Changes to a minibinder against a Corynebacterium SnoaL-like domain protein

The binder covered a patch of the target, a SnoaL-like domain protein from Corynebacterium, made of helical segments and their adjoining loops. This surface mixed glycine and alanine with larger hydrophobic residues, polar side chains and acidic groups. All structures and binding outcomes described here were computed predictions, and none was measured.

Target sequence: MSSALNTVNTYFSNLAEGRVPEALALLADDVIWHQPGANKFSGTHTGPGAVASILGQMADDTSGTFIVAPTGPAMVNEDHVTVPLSFSGTKGSQSLDQPGIDLLIVRDGRIAEVYLFSSDPDAEDRFWGN

Starting binder, 85 residues: SEEERRIMREVEKARNRFEFMLWYKVQKNPDLTEEEVYDLGMRLLKKVYENLLEQFRGRLSPELEREIGEYLMREFRFVLEELSQ

In silico complex, binder last:
């Protein structure tokens, strides 16, 4: 099993268990995080602190119901790993439940860059808002 | 029972997420007093508990509902000690 695959699997295992600080510890100090769309989380975020703020705000907005979970095996090509995902949550009477993909780039055993690809970015934009 | 163990694993995941949410809100509001952190945490914990009761509606004995509530309160008190350091 590649080092990149092991890092990514450990990251999502920690997220699945709600161990967010342990998941964040796998991010490089200069991690670059790319969120799709045109919502308040969209764009490029740098560093584990910015990622923690995004995850914290998403949890707060959804009263703890927001879940990101792999739906299939992670797949690797050298230091690039893709993970099929579902992400779901409720925000008052609104709900989101859609598939997506993370592309994660691993460097020196740490996640250096992430791109989220959402199946329906417009639905995601409406859910998160501005 | 097997089902109770599965339910308690989900409760543990919810507790982990609650702890992160509380940490996040305290980090965003560094001027909160200990009393204000407690009140904030209680409001969040009540929502977490209510979500769990709804998630498992019809599958919880009154004993298990009480055990879940007691577990969450115990863990919340521990987190408050960690945050005050």

The binder's first helix made most of the starting interface. Its K13 lay against target E17, its N16 and R17 hydrogen-bonded to the target backbone, and its F20, M21 and Y24 covered the adjoining surface. Binder K25 paired with target D60, while K47 and N51 on the second helix reached target S63. Each candidate was made from the working design, meaning the best so far, and compared with it. All changes were to the binder.

The first candidate, M21Y, was predicted to bind about as well as the start. Methionine had touched target A59, S63 and G64, whereas tyrosine touched A59 and hydrogen-bonded to D60. That gain may have been offset by losses, including the hydrogen bond from binder N51 to the backbone of target S63. Methionine stayed.

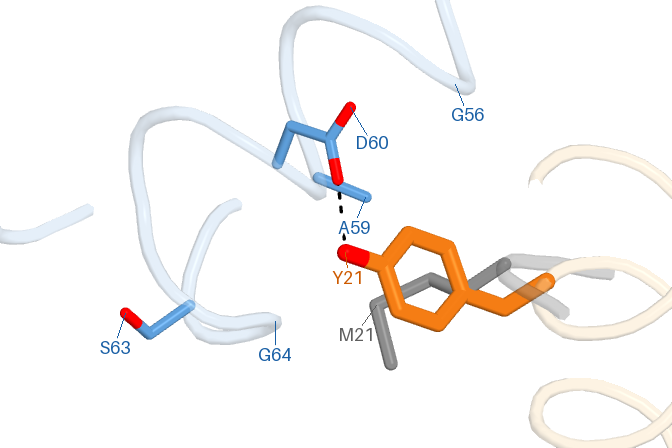
M21Y is shown with the old side chain in gray, the new one in orange, and target G56, A59, D60, S63 and G64 in blue. Only one of the repeated predictions is pictured each time, with dashes for its possible hydrogen bonds; the text goes by what most predictions agree on, which may be fewer bonds.

With K47R, the modelled interface neither improved nor deteriorated appreciably. Lysine had rested against target S63, while arginine only grazed it, suggesting that this contact mattered little. The change was not kept.

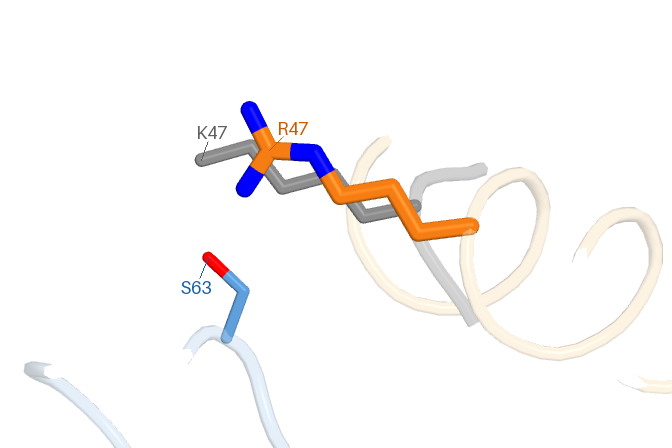
K47R is shown beside target S63.

K25R left predicted binding essentially unchanged. Both side chains lay against target D60 and formed a salt bridge with it, so either positive group appeared to suit the carboxylate. The working design retained lysine.

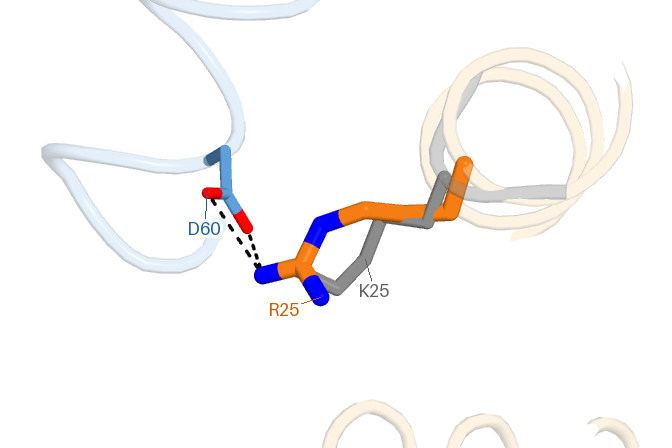
K25R is shown beside target D60.

F20I was predicted to weaken binding greatly and was dropped. The phenylalanine ring had covered target V20, L55 and G56, but with isoleucine the binder could not be placed reliably. A shorter, branched side chain probably could not replace that broad, flat contact.

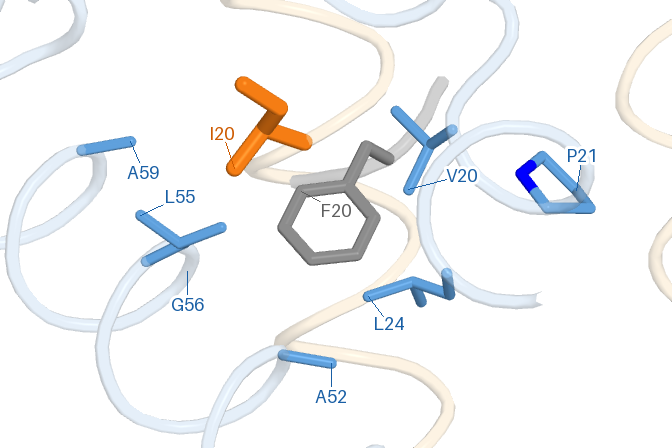
F20I is shown with target residues including V20, L55 and G56.

The F20M candidate was predicted to bind far worse, and its position on the target was uncertain. Methionine is hydrophobic and flexible, so the result suggested that the patch at target V20, L55 and G56 favored the ring's shape as well as its nonpolar character. Phenylalanine remained.

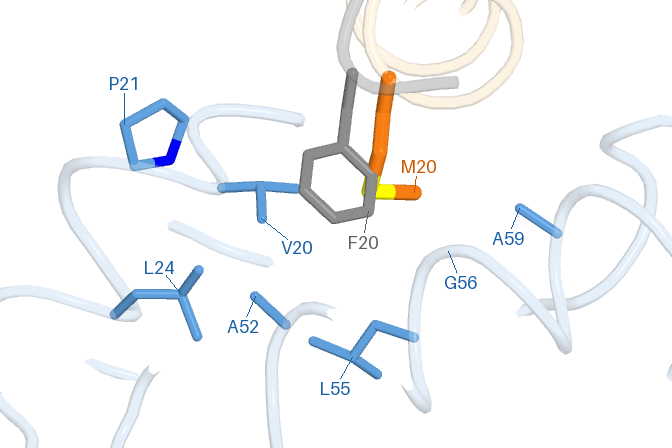
F20M is shown near target V20, L55 and G56.

V79A improved the modelled interface and entered the working design. Neither valine nor alanine at this third-helix position was in steady contact with the target, so the contacts did not explain the gain.

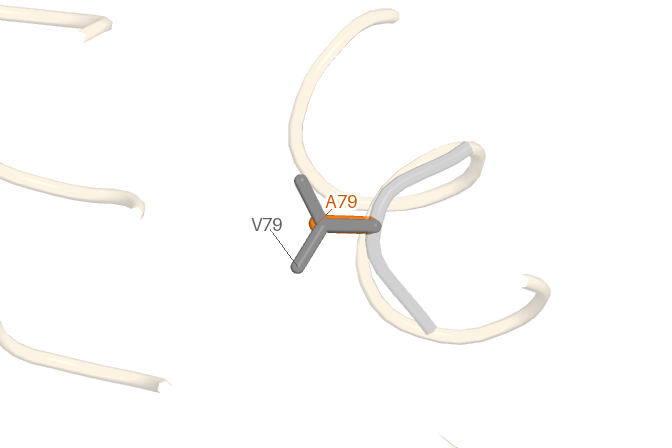
V79A is shown, with no target residue close enough to draw.

K46E made little difference to predicted binding and was left out. It reversed a charge on the second helix, but neither side chain consistently reached the target.

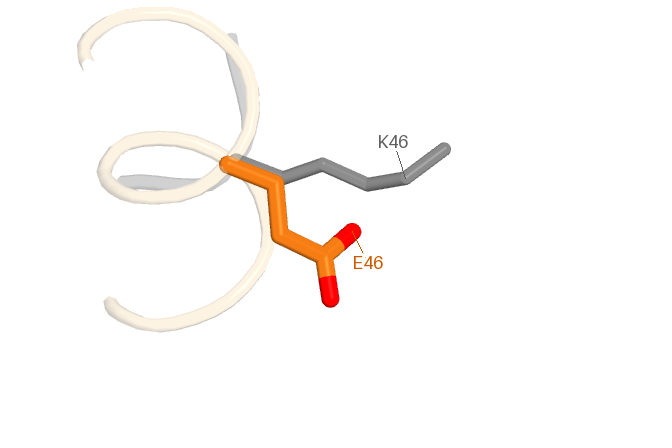
K46E is shown, with the target too distant to draw.

With F20L, the modelled interface deteriorated sharply. Leucine still touched target V20, L55 and G56 and added A59, but nearby contacts shifted. Binder R17 traded its hydrogen bond to the backbone of target A16 for one to G64, and binder N51 lost its bond to target S63. The smaller side chain may have seated the helix differently, and it was not adopted.

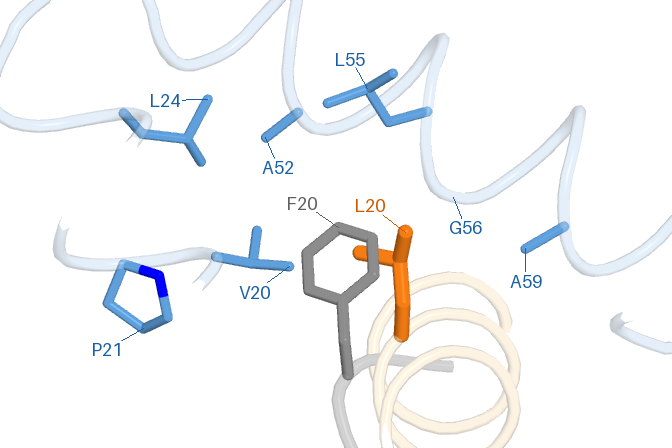
F20L is shown among target V20, L55, G56 and A59.

L44T was predicted to strengthen binding and was carried forward alongside V79A. This second-helix position had no lasting target contact before or after, although binder Y24 gained contact with target D60. The smaller, more polar threonine may have acted indirectly, by adjusting how the binder's helices fitted together.

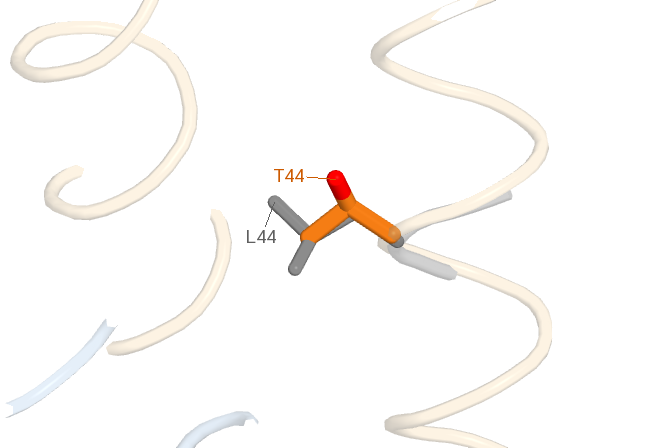
L44T is shown, with no target residue within drawing range.

F20L, now made in the design carrying T44, was predicted to bind worse. Leucine again kept the ring's partners and added target A59. Binder R17 again bonded to the backbone of target G64, this time losing touch with target I67. The recurring shift suggested that the ring helped position its neighbors, and F20 stayed.

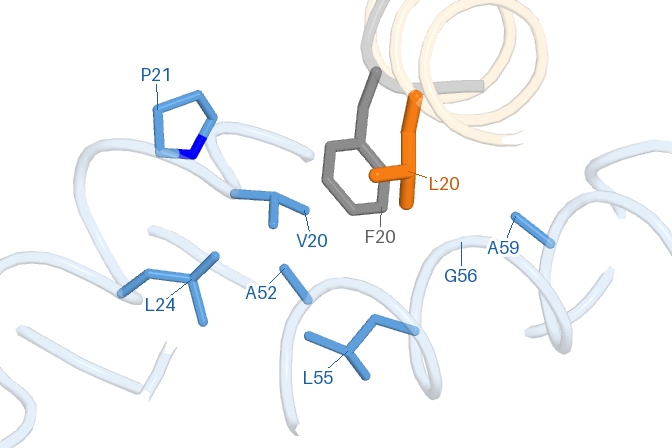
F20L in the T44 design is shown with target V20, L55, G56 and A59.

The modelled interface improved with M21I, which joined the working design. Isoleucine kept contact with target A59 and S63 and exchanged G64 for D60. Binder F20 also reached target L24 and binder K25 settled against target D60, although binder Y24 lost its hydrogen bond to target Q57. The compact hydrophobic side chain may have let the helix sit more snugly.

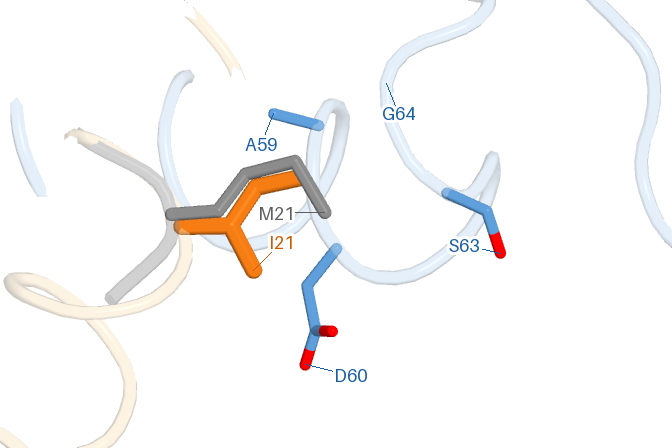
M21I is shown with target A59, D60, S63 and G64.

I21T was predicted to weaken binding substantially and was discarded. Threonine touched target D60 but lost A59 and S63, and binder W23 lost contact with target A52. Threonine branches like isoleucine but is smaller and polar, so it probably offered too little nonpolar surface.

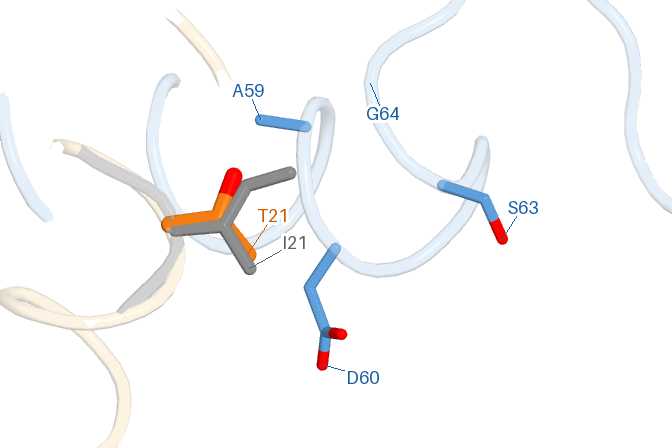
I21T is shown near target A59, D60, S63 and G64.

A candidate combining Y24H and L40K was predicted to bind better, and both changes were kept. Histidine retained tyrosine's contacts with target S53, G56 and Q57, gave up D60 and hydrogen-bonded to Q57. Binder K28 also bonded to target Q57, while binder N51 lost its bond to target S63. Position 40, on the second helix, had no steady target contact in either form. The polar pairing around Q57 plausibly helped, but neither change was tried alone, so the credit could not be divided.

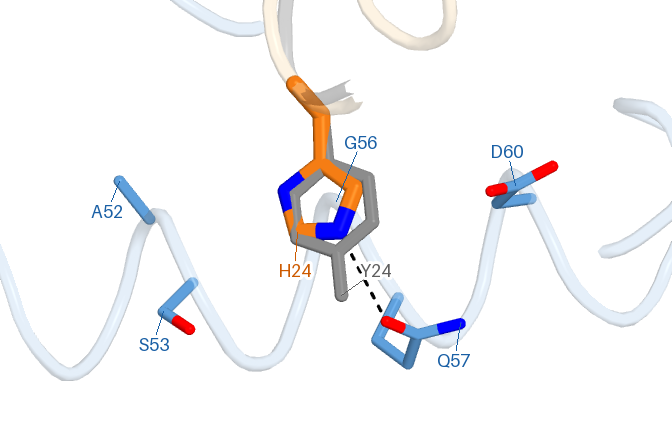
Y24H is shown with target A52, S53, G56, Q57 and D60.

I21R made the modelled interface deteriorate markedly. Arginine kept target A59 and S63, swapped D60 for G64 and hydrogen-bonded to the S63 backbone. However, binder F20 lost target L24, and binder H24 lost target Q57 altogether. Accommodating the long, charged side chain seemed to cost more than its new bond returned, and isoleucine stayed.

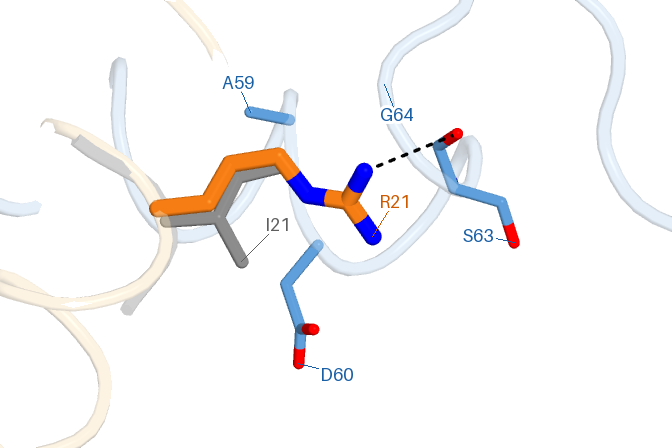
I21R is shown beside target A59, D60, S63 and G64.

With R17E, the binder was predicted to bind much worse. Arginine had bonded to the backbone of target A16 and touched G18 and I67, whereas glutamate kept only G18. Binder K13 also lost its salt bridge to target E17. A carboxylate cannot donate a hydrogen bond to a backbone carbonyl, and it may also have been repelled by target E17. Arginine was retained.

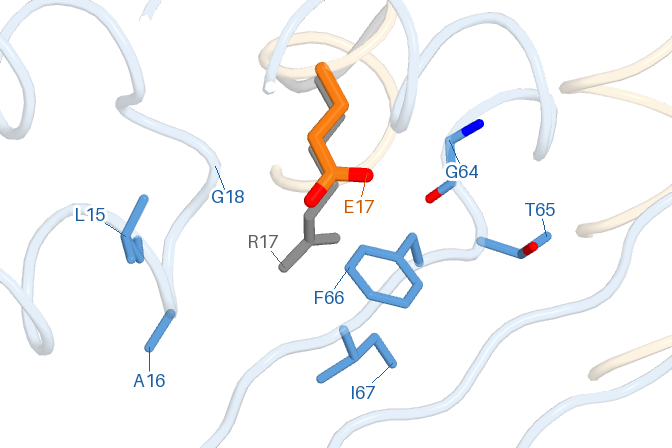
R17E is shown with target residues including A16, G18 and I67.

Together, N16D and I21W were predicted to weaken binding severely, and neither was kept. Asparagine had bonded to the backbone of target E17, and isoleucine had touched target A59, D60 and S63, but this candidate yielded no dependable bound arrangement. Aspartate's lack of a side-chain hydrogen-bond donor, tryptophan's bulk, or both could have been responsible.

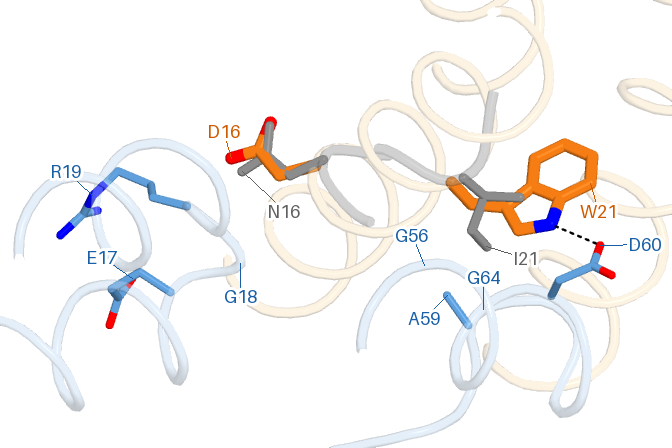
N16D and I21W are shown with target residues including E17, G18, A59 and D60.

The best design overall carried M21I, Y24H, L40K, L44T and V79A. It was predicted to bind far better than the start, with a confidently modelled interface.

Final binder: SEEERRIMREVEKARNRFEFILWHKVQKNPDLTEEEVYDKGMRTLKKVYENLLEQFRGRLSPELEREIGEYLMREFRFALEELSQ

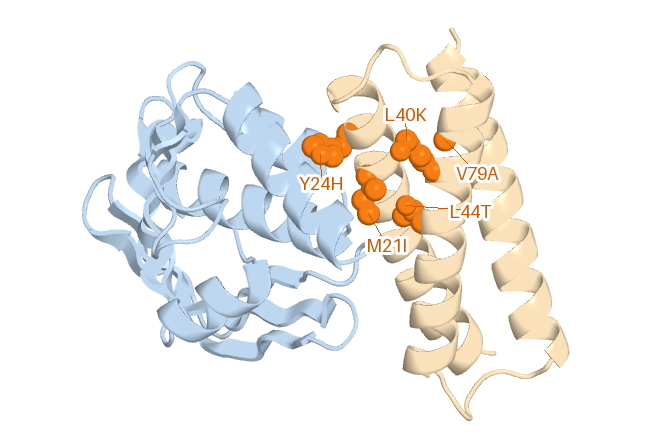
The whole final complex is shown with the target in pale blue, the binder in pale orange and the side chains that differ from the start as orange spheres.

The predictions favored a binder whose first helix presented a hydrophobic center flanked by hydrogen-bond donors and positive charges. At the center, they preferred phenylalanine at binder position 20, over target V20, P21, L24, L55 and G56, and isoleucine at position 21, against target A59, D60 and S63. Methionine and tyrosine were tolerated at 21. On one flank, binder N16 and R17 bonded to the target backbone and K13 paired with target E17. On the other, binder H24 and K28 bonded to target Q57, and either lysine or arginine at 25 suited target D60. Smaller residues at binder positions 44 and 79 were also favored, without steady target contacts of their own. The changes to avoid, according to the predictions, were aliphatic or methionine replacements for the ring at 20, threonine or arginine at 21, glutamate at 17, and the combination of aspartate at 16 with tryptophan at 21.